The target is a phosphopantetheine-binding protein from Pseudomonas, or possibly one domain of it: MFEFICTTIREMAGQGLLPAHLQQVPLRPQDCLVDLGLDSLGQLTLLSELQARLDVAEQRDGIDGFTPLAELGHWLATASGSPAAVAS

The starting binder is a nanobody of 114 residues: QVQLVETGGGLVQPGGSLRLSCTASGFTVSRYTMTWYRQAPGKQRELVAVILADSDKTNYTDSVRGRFTISRDNTKNMVYLQMNSLKPEDTAVYYCNVILNNSWGQGTQVTVSS

Predicted starting complex, target first:
């Protein structure tokens, strides 16, 4: 799921929906959306797109701009009914 | 229960204008981020515009920025997409979406042709 999030971020940056620098900067599982420079508009735009691509209709709880991308990926995998490869 | 119905599409000449409407039921549009998408034949569905819950902040994909305007009317529980300076490449089926909905409606066809 993390790689899917990264791919989505890169595509959206190329479309002008997210800051352009996100097309090239390294994206690491521990990064949060605030670290990437996303304000509330960018954060909610990304979440809406990820949920639309995965057909996730659950309203998230406990996910915010300080949530690591890996944790966001875990939540999306759980919400989409795909058990994440998030093994301990 | 959550339903979104798109209307207002049609045939228009290049440079023309259309306003699309999205009628929402089962939820209050002001409390959720609302989006417009479009899908041209043979292409992937593309995010076009977004409007945030409560703050009415908006964003657009680069190809429509300055030409399209997303808005909402909370008294009618509706979301709009005003499309100006239309181009042939805007030809697509347009869909509205909300984070609560996990299926796509039929959309509304927009055709820009001379």
């Amino acid at each position: 799921m993390f790689e899917f999030i990264c791919t989505t971020i890169r595509e959206m940056a190329g479309q002008g929906l997210l800051p352009a620098h996100l097309q090239q900067v390294p994206l690491r599982p521990q990064d949060c959306l605030v670290d990437l420079g996303l304000d509330s508009l960018g954060q909610l735009t990304l979440l809406s797109e990820l949920q639309a691509r995965l057909d996730v209709a659950e309203q998230r709880d406990g996910i915010d701009g300080f949530t690591p991308l890996a944790e966001l990926g875990h939540w999306l995998a759980t919400a989409s009914g795909s058990p994440a490869a998030v093994a301990s | 229960q959550v339903q979104l119905v798109e209307t207002g599409g049609g045939l228009v000449q290049p440079g023309g204008s259309l306003r699309l409407s999205c009628t929402a039921s089962g939820f209050t549009v002001s409390r959720y981020t609302m989006t417009w998408y479009r899908q041209a034949p043979g292409k992937q569905r593309e995010l076009v515009a977004v409007i945030l819950a409560d703050s009415d902040k908006t964003n657009y994909t680069d190809s429509v920025r300055g030409r399209f305007t997303i808005s909402r009317d909370n008294t009618k529980n509706m979301v709009y997409l005003q499309m100006n300076s239309l181009k042939p490449e805007d030809t697509a089926v347009y869909y509205c979406n909300v984070i609560l909905n996990n299926s796509w409606g039929q959309g509304t066809q927009v055709t820009v042709s001379s």

The site combines the target's helical stretch from S40 to A52 with Q15, G16 and L17 on one side and the loop from D55 to R60 on the other. The binder meets it with CDR2, CDR3 and several framework residues. Numbering is sequential along each chain. All structures and binding effects here are computed, and none has been measured. Each step edits the best design so far, called the parent sequence, and is compared with it.

The first step is V50N in the binder's CDR2, where the valine packs against target T45. With V50N in place, the binder is predicted to bind much worse, and the edit is dropped. No reliable pose emerges. Asparagine probably brings a polar amide into a spot that suits a small hydrophobic group.

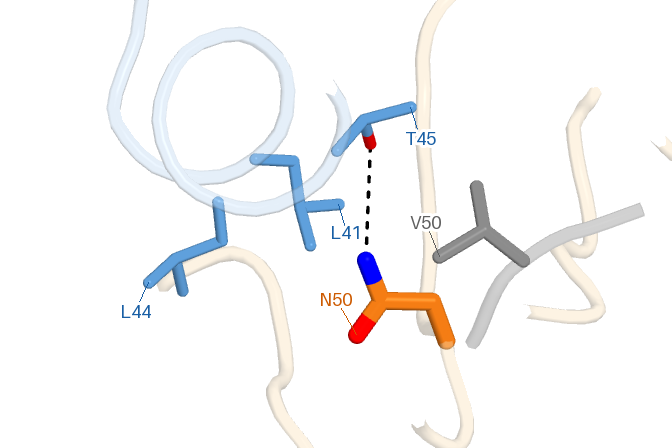
V50N near target L41, L44 and T45, with the old side chain gray, the new one orange and target residues blue. Throughout, dashed lines are the polar contacts of just the one model drawn; some don't hold up in repeat predictions, and the text doesn't count them.

N59F replaces a CDR2 asparagine that hydrogen-bonds to the backbone of target L17 and rests against L41. Predicted binding deteriorates sharply, so N59 stays. The variant cannot be placed on the target with confidence. A phenyl ring cannot make that hydrogen bond, and it may also be too bulky.

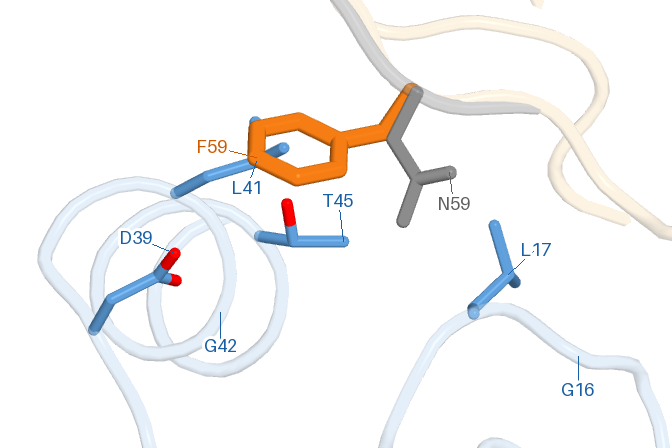
N59F laid onto the parent's pose, near target G16, L17, L41 and T45.

T58S removes a methyl group from a CDR2 residue that only grazes target L41. With T58S applied, modelled binding is enhanced, and the edit joins the parent sequence. Serine grazes L41 just as threonine does, so the contacts do not explain the gain.

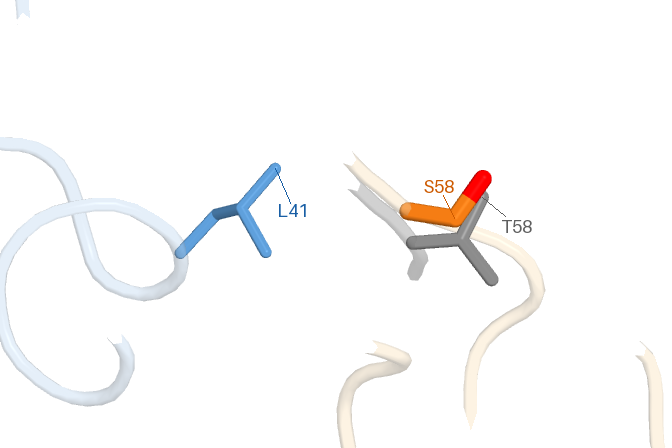
T58S beside target L41.

I99V shortens a CDR3 side chain that, in the current parent, lies against the target's L47 and S48. The variant is predicted to bind better and is carried forward. Valine keeps S48 and exchanges L47 for Q51. It remains branched and hydrophobic, and its smaller size may let CDR3 sit more comfortably against the helix.

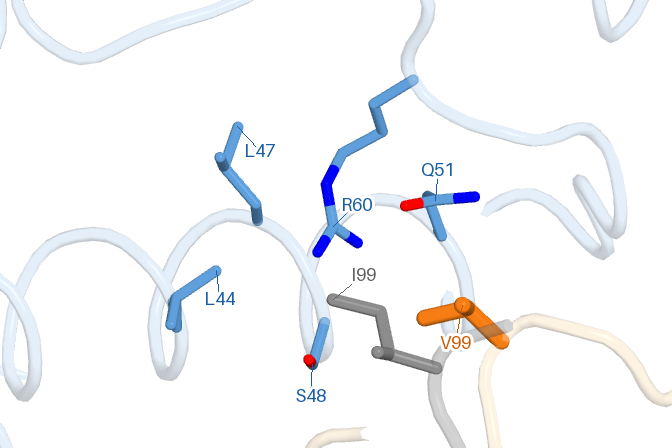
I99V among target L44, L47, S48, Q51 and R60.

T33S alters a CDR1 threonine in light contact with target L44 and S48. As a result, predicted affinity decreases, and T33 is retained. Serine packs against L44, but the touch on S48 goes, and binder V99 loses its contact with target Q51. The threonine methyl may help position the neighboring parts of the interface.

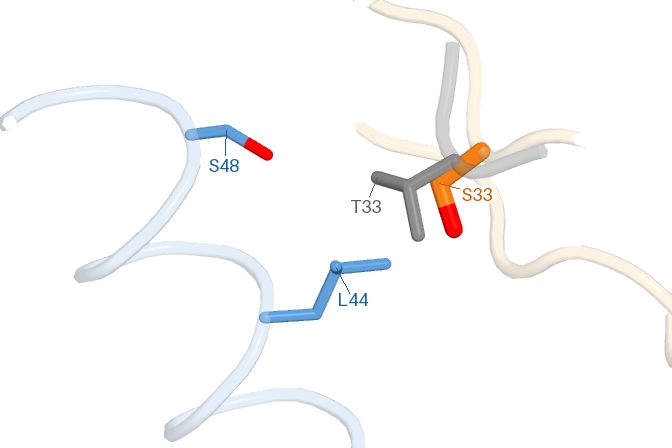
T33S with target L44 and S48.

T33N puts an amide at the same position, in place of the threonine that brushes target L44 and S48. With it, the binder is expected to bind far worse, and the parent is unchanged. Asparagine, like serine, packs against L44 without reaching S48. Both lack threonine's branch at the beta carbon, which suggests that this shape matters more than closer contact with L44.

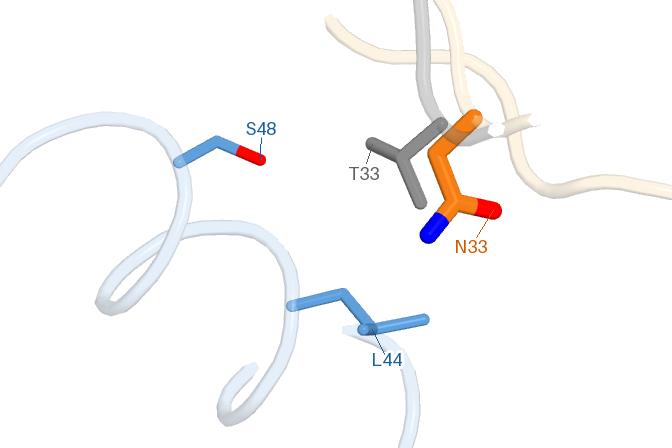
T33N with target L44 and S48.

L52I moves the branch point of a CDR2 side chain that currently packs against target L41 and L44. Predicted binding improves, and I52 enters the parent sequence. Isoleucine holds both leucines and also reaches S40. Its shape probably fits this largely hydrophobic patch better, although S40 may not be the whole reason, since leucine also reaches it in the starting design.

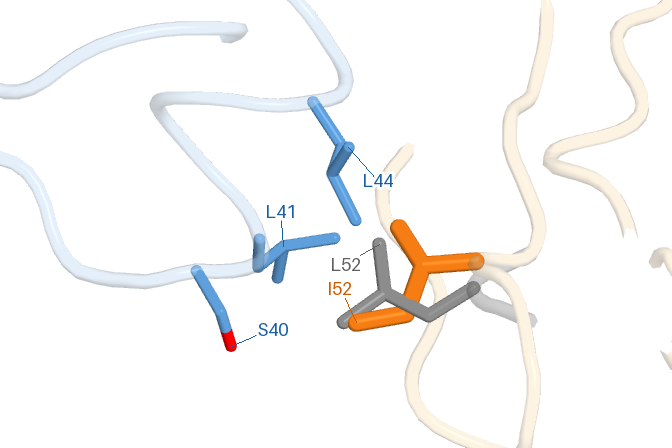
L52I against target S40, L41 and L44.

N101Q lengthens a CDR3 residue that just brushes target A57. With N101Q applied, modelled binding is maintained at about the same level, and the parent keeps N101. Glutamine makes the same faint contact, so there appears to be room for a slightly longer amide but nothing for it to gain.

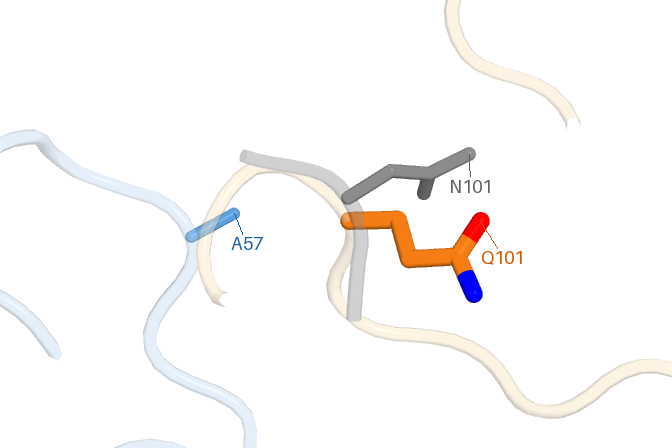
N101Q beside target A57.

L100W places a large aromatic ring in CDR3, where the leucine makes marginal contact with target A57 and Q59. Against the parent, its predicted binding is judged much worse, and it is set aside. There is no trustworthy pose to inspect. Tryptophan may crowd the target's loop or disturb the shape of CDR3.

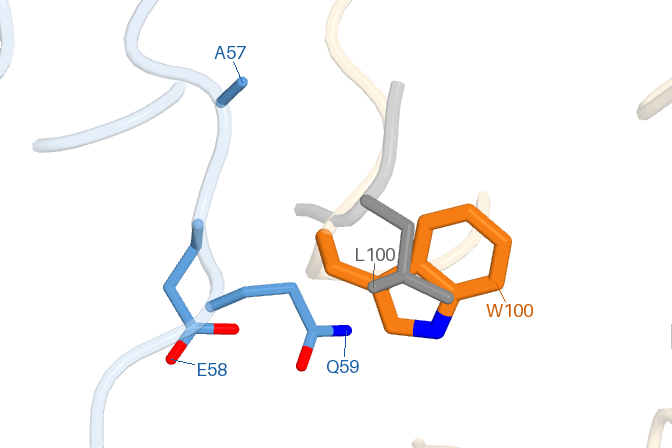
L100W near target A57, E58 and Q59.

L100V puts a smaller side chain in place of the same leucine at the edge of target A57 and Q59. As a result, computed affinity falls steeply, and L100 stays. Valine lightly touches A57 and E58, a shift too small to explain the loss. With both a larger and a smaller residue faring badly, leucine's particular shape may be supporting the binder's loop.

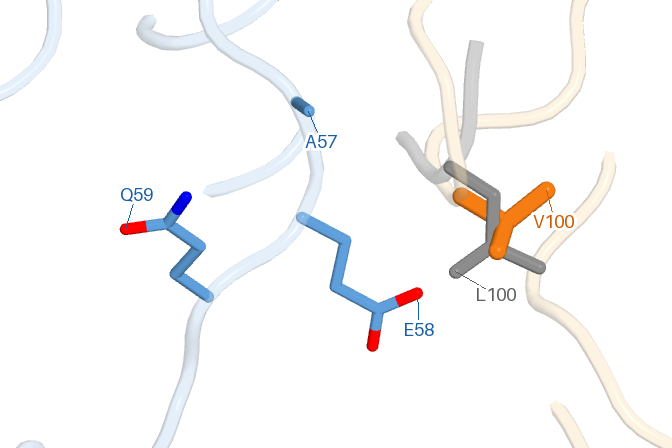
L100V near target A57, E58 and Q59.

L100R swaps that leucine, with its light hold on target A57 and Q59, for a long, positively charged side chain. With L100R in place, the binder is predicted to bind far worse, and the edit is discarded. The arginine lies close to target R60, and binder N102 loses its packing on A57. Repulsion between like charges probably adds to the cost of losing leucine, which the uncharged replacements also pay.

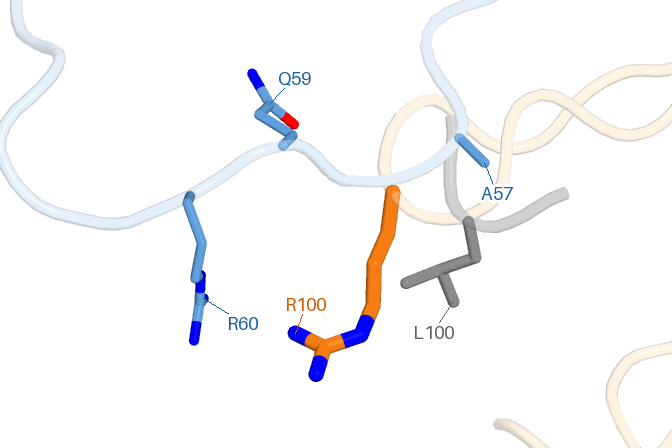
L100R with target A57, Q59 and R60.

S58Y puts an aromatic ring at the CDR2 position where serine skims target L41. Predicted binding remains comparable, and the parent keeps S58. Tyrosine also only skims L41. The position evidently has room for bulk, so serine's advantage over threonine is unlikely to be a matter of size alone.

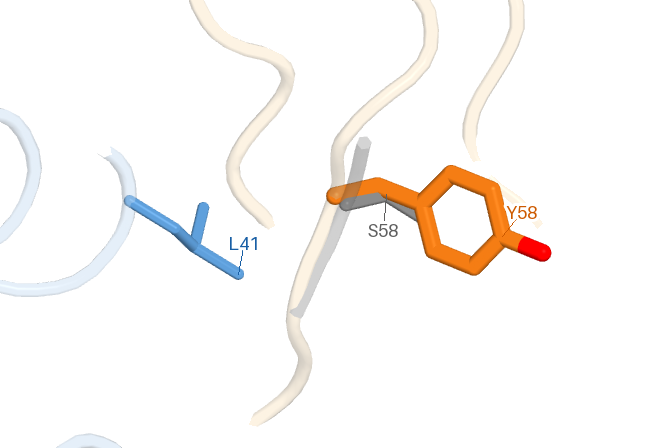
S58Y beside target L41.

K57W replaces a CDR2 lysine that has only a glancing contact with target L41. With K57W applied, modelled binding is greatly reduced, so K57 remains. The variant has no dependable pose, and the lysine's slight contact does not account for that. An exposed hydrophobic ring may unsettle the loop.

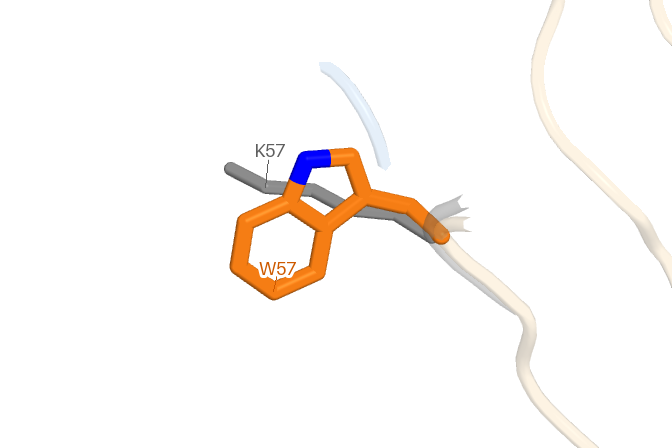
K57W laid onto the parent's pose, with no target residue close enough to be drawn.

S58K brings a positive charge to the position where serine grazes target L41. The variant is predicted to bind much worse than the parent and is not kept. Lysine grazes L41 like every other residue tried here, so the contacts offer no explanation. Since tyrosine is tolerated, the charge, next to binder K57, is a likelier cause than size.

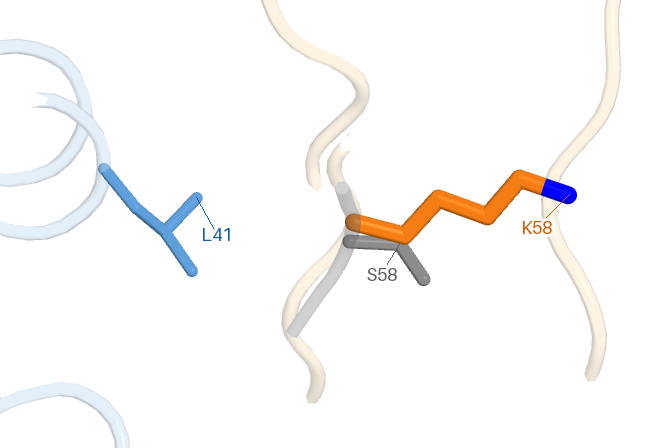
S58K beside target L41.

I52V trims one carbon from the CDR2 isoleucine that packs against target S40, L41 and L44. As a result, predicted affinity drops sharply, and I52 is retained. Valine touches only L41. Taken with the leucine comparison, this suggests that the position needs enough length to reach L44, and that branching at the beta carbon is not sufficient alone.

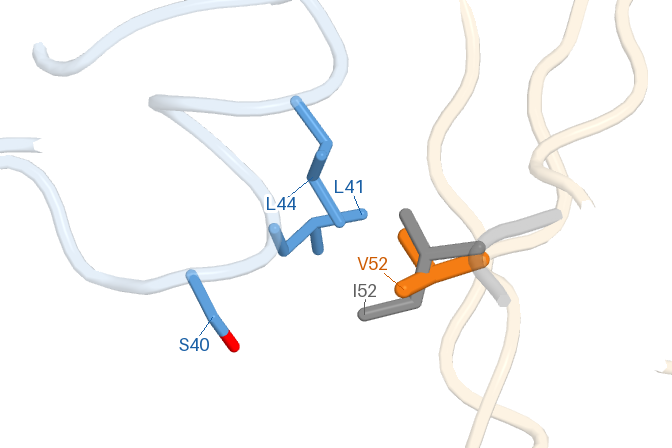
I52V against target S40, L41 and L44.

N101F replaces the CDR3 asparagine at the fringe of target A57 with an aromatic residue. With N101F in place, the binder is expected to bind far worse, and the edit is dropped. No convincing pose is found. Because glutamine is tolerated, the position seems to prefer a polar side chain, or at least one less bulky than a ring.

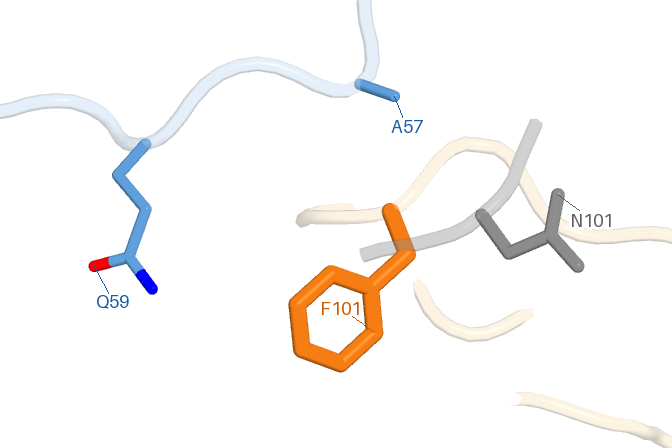
N101F laid onto the parent's pose, near target A57 and Q59.

The best design overall is T58S/I99V/L52I: QVQLVETGGGLVQPGGSLRLSCTASGFTVSRYTMTWYRQAPGKQRELVAVIIADSDKSNYTDSVRGRFTISRDNTKNMVYLQMNSLKPEDTAVYYCNVVLNNSWGQGTQVTVSS

It is predicted to bind far better than the starting design, and its modelled interface carries moderate confidence.

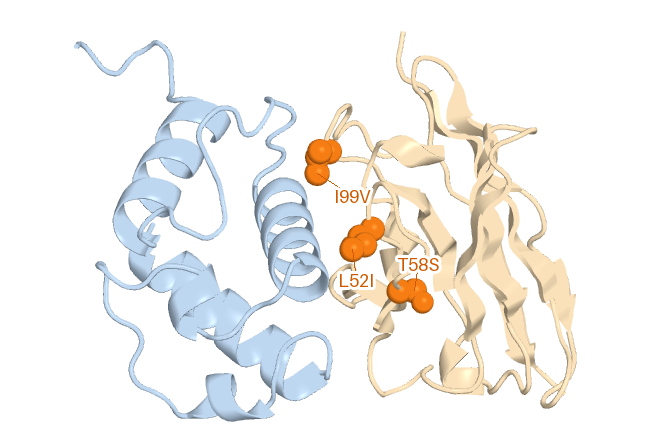
The final complex, with the target pale blue, the binder pale orange and the side chains that differ from the start as orange spheres.

The predictions favor closely sized aliphatic side chains along the target's main helix: binder V50 on T45, I52 across S40, L41 and L44, and V99 on S48 and Q51. Beside them, they favor threonine at binder position 33 and asparagine at 59, where it hydrogen-bonds to the backbone of target L17.

The rest of the modelled interface comes from residues that no step edits, so their importance is inferred only from their contacts. Binder Y37 hydrogen-bonds to target E49, binder L47 packs against target L17 and E49, and binder W104 covers target A52. Binder T61, D62 and R65 engage target L17, Q15 and G16 respectively, while binder N102 rests on target D55 and A57.

At the binder's edges, the predictions favor keeping L100 and K57, with serine or tyrosine at 58 and asparagine or glutamine at 101. They argue against asparagine at 50, a shorter side chain at 52, positive charge at 58 or near target R60, and aromatic rings at 57, 59, 100 and 101. Light contact with this target is no sign that a binder position is free to change.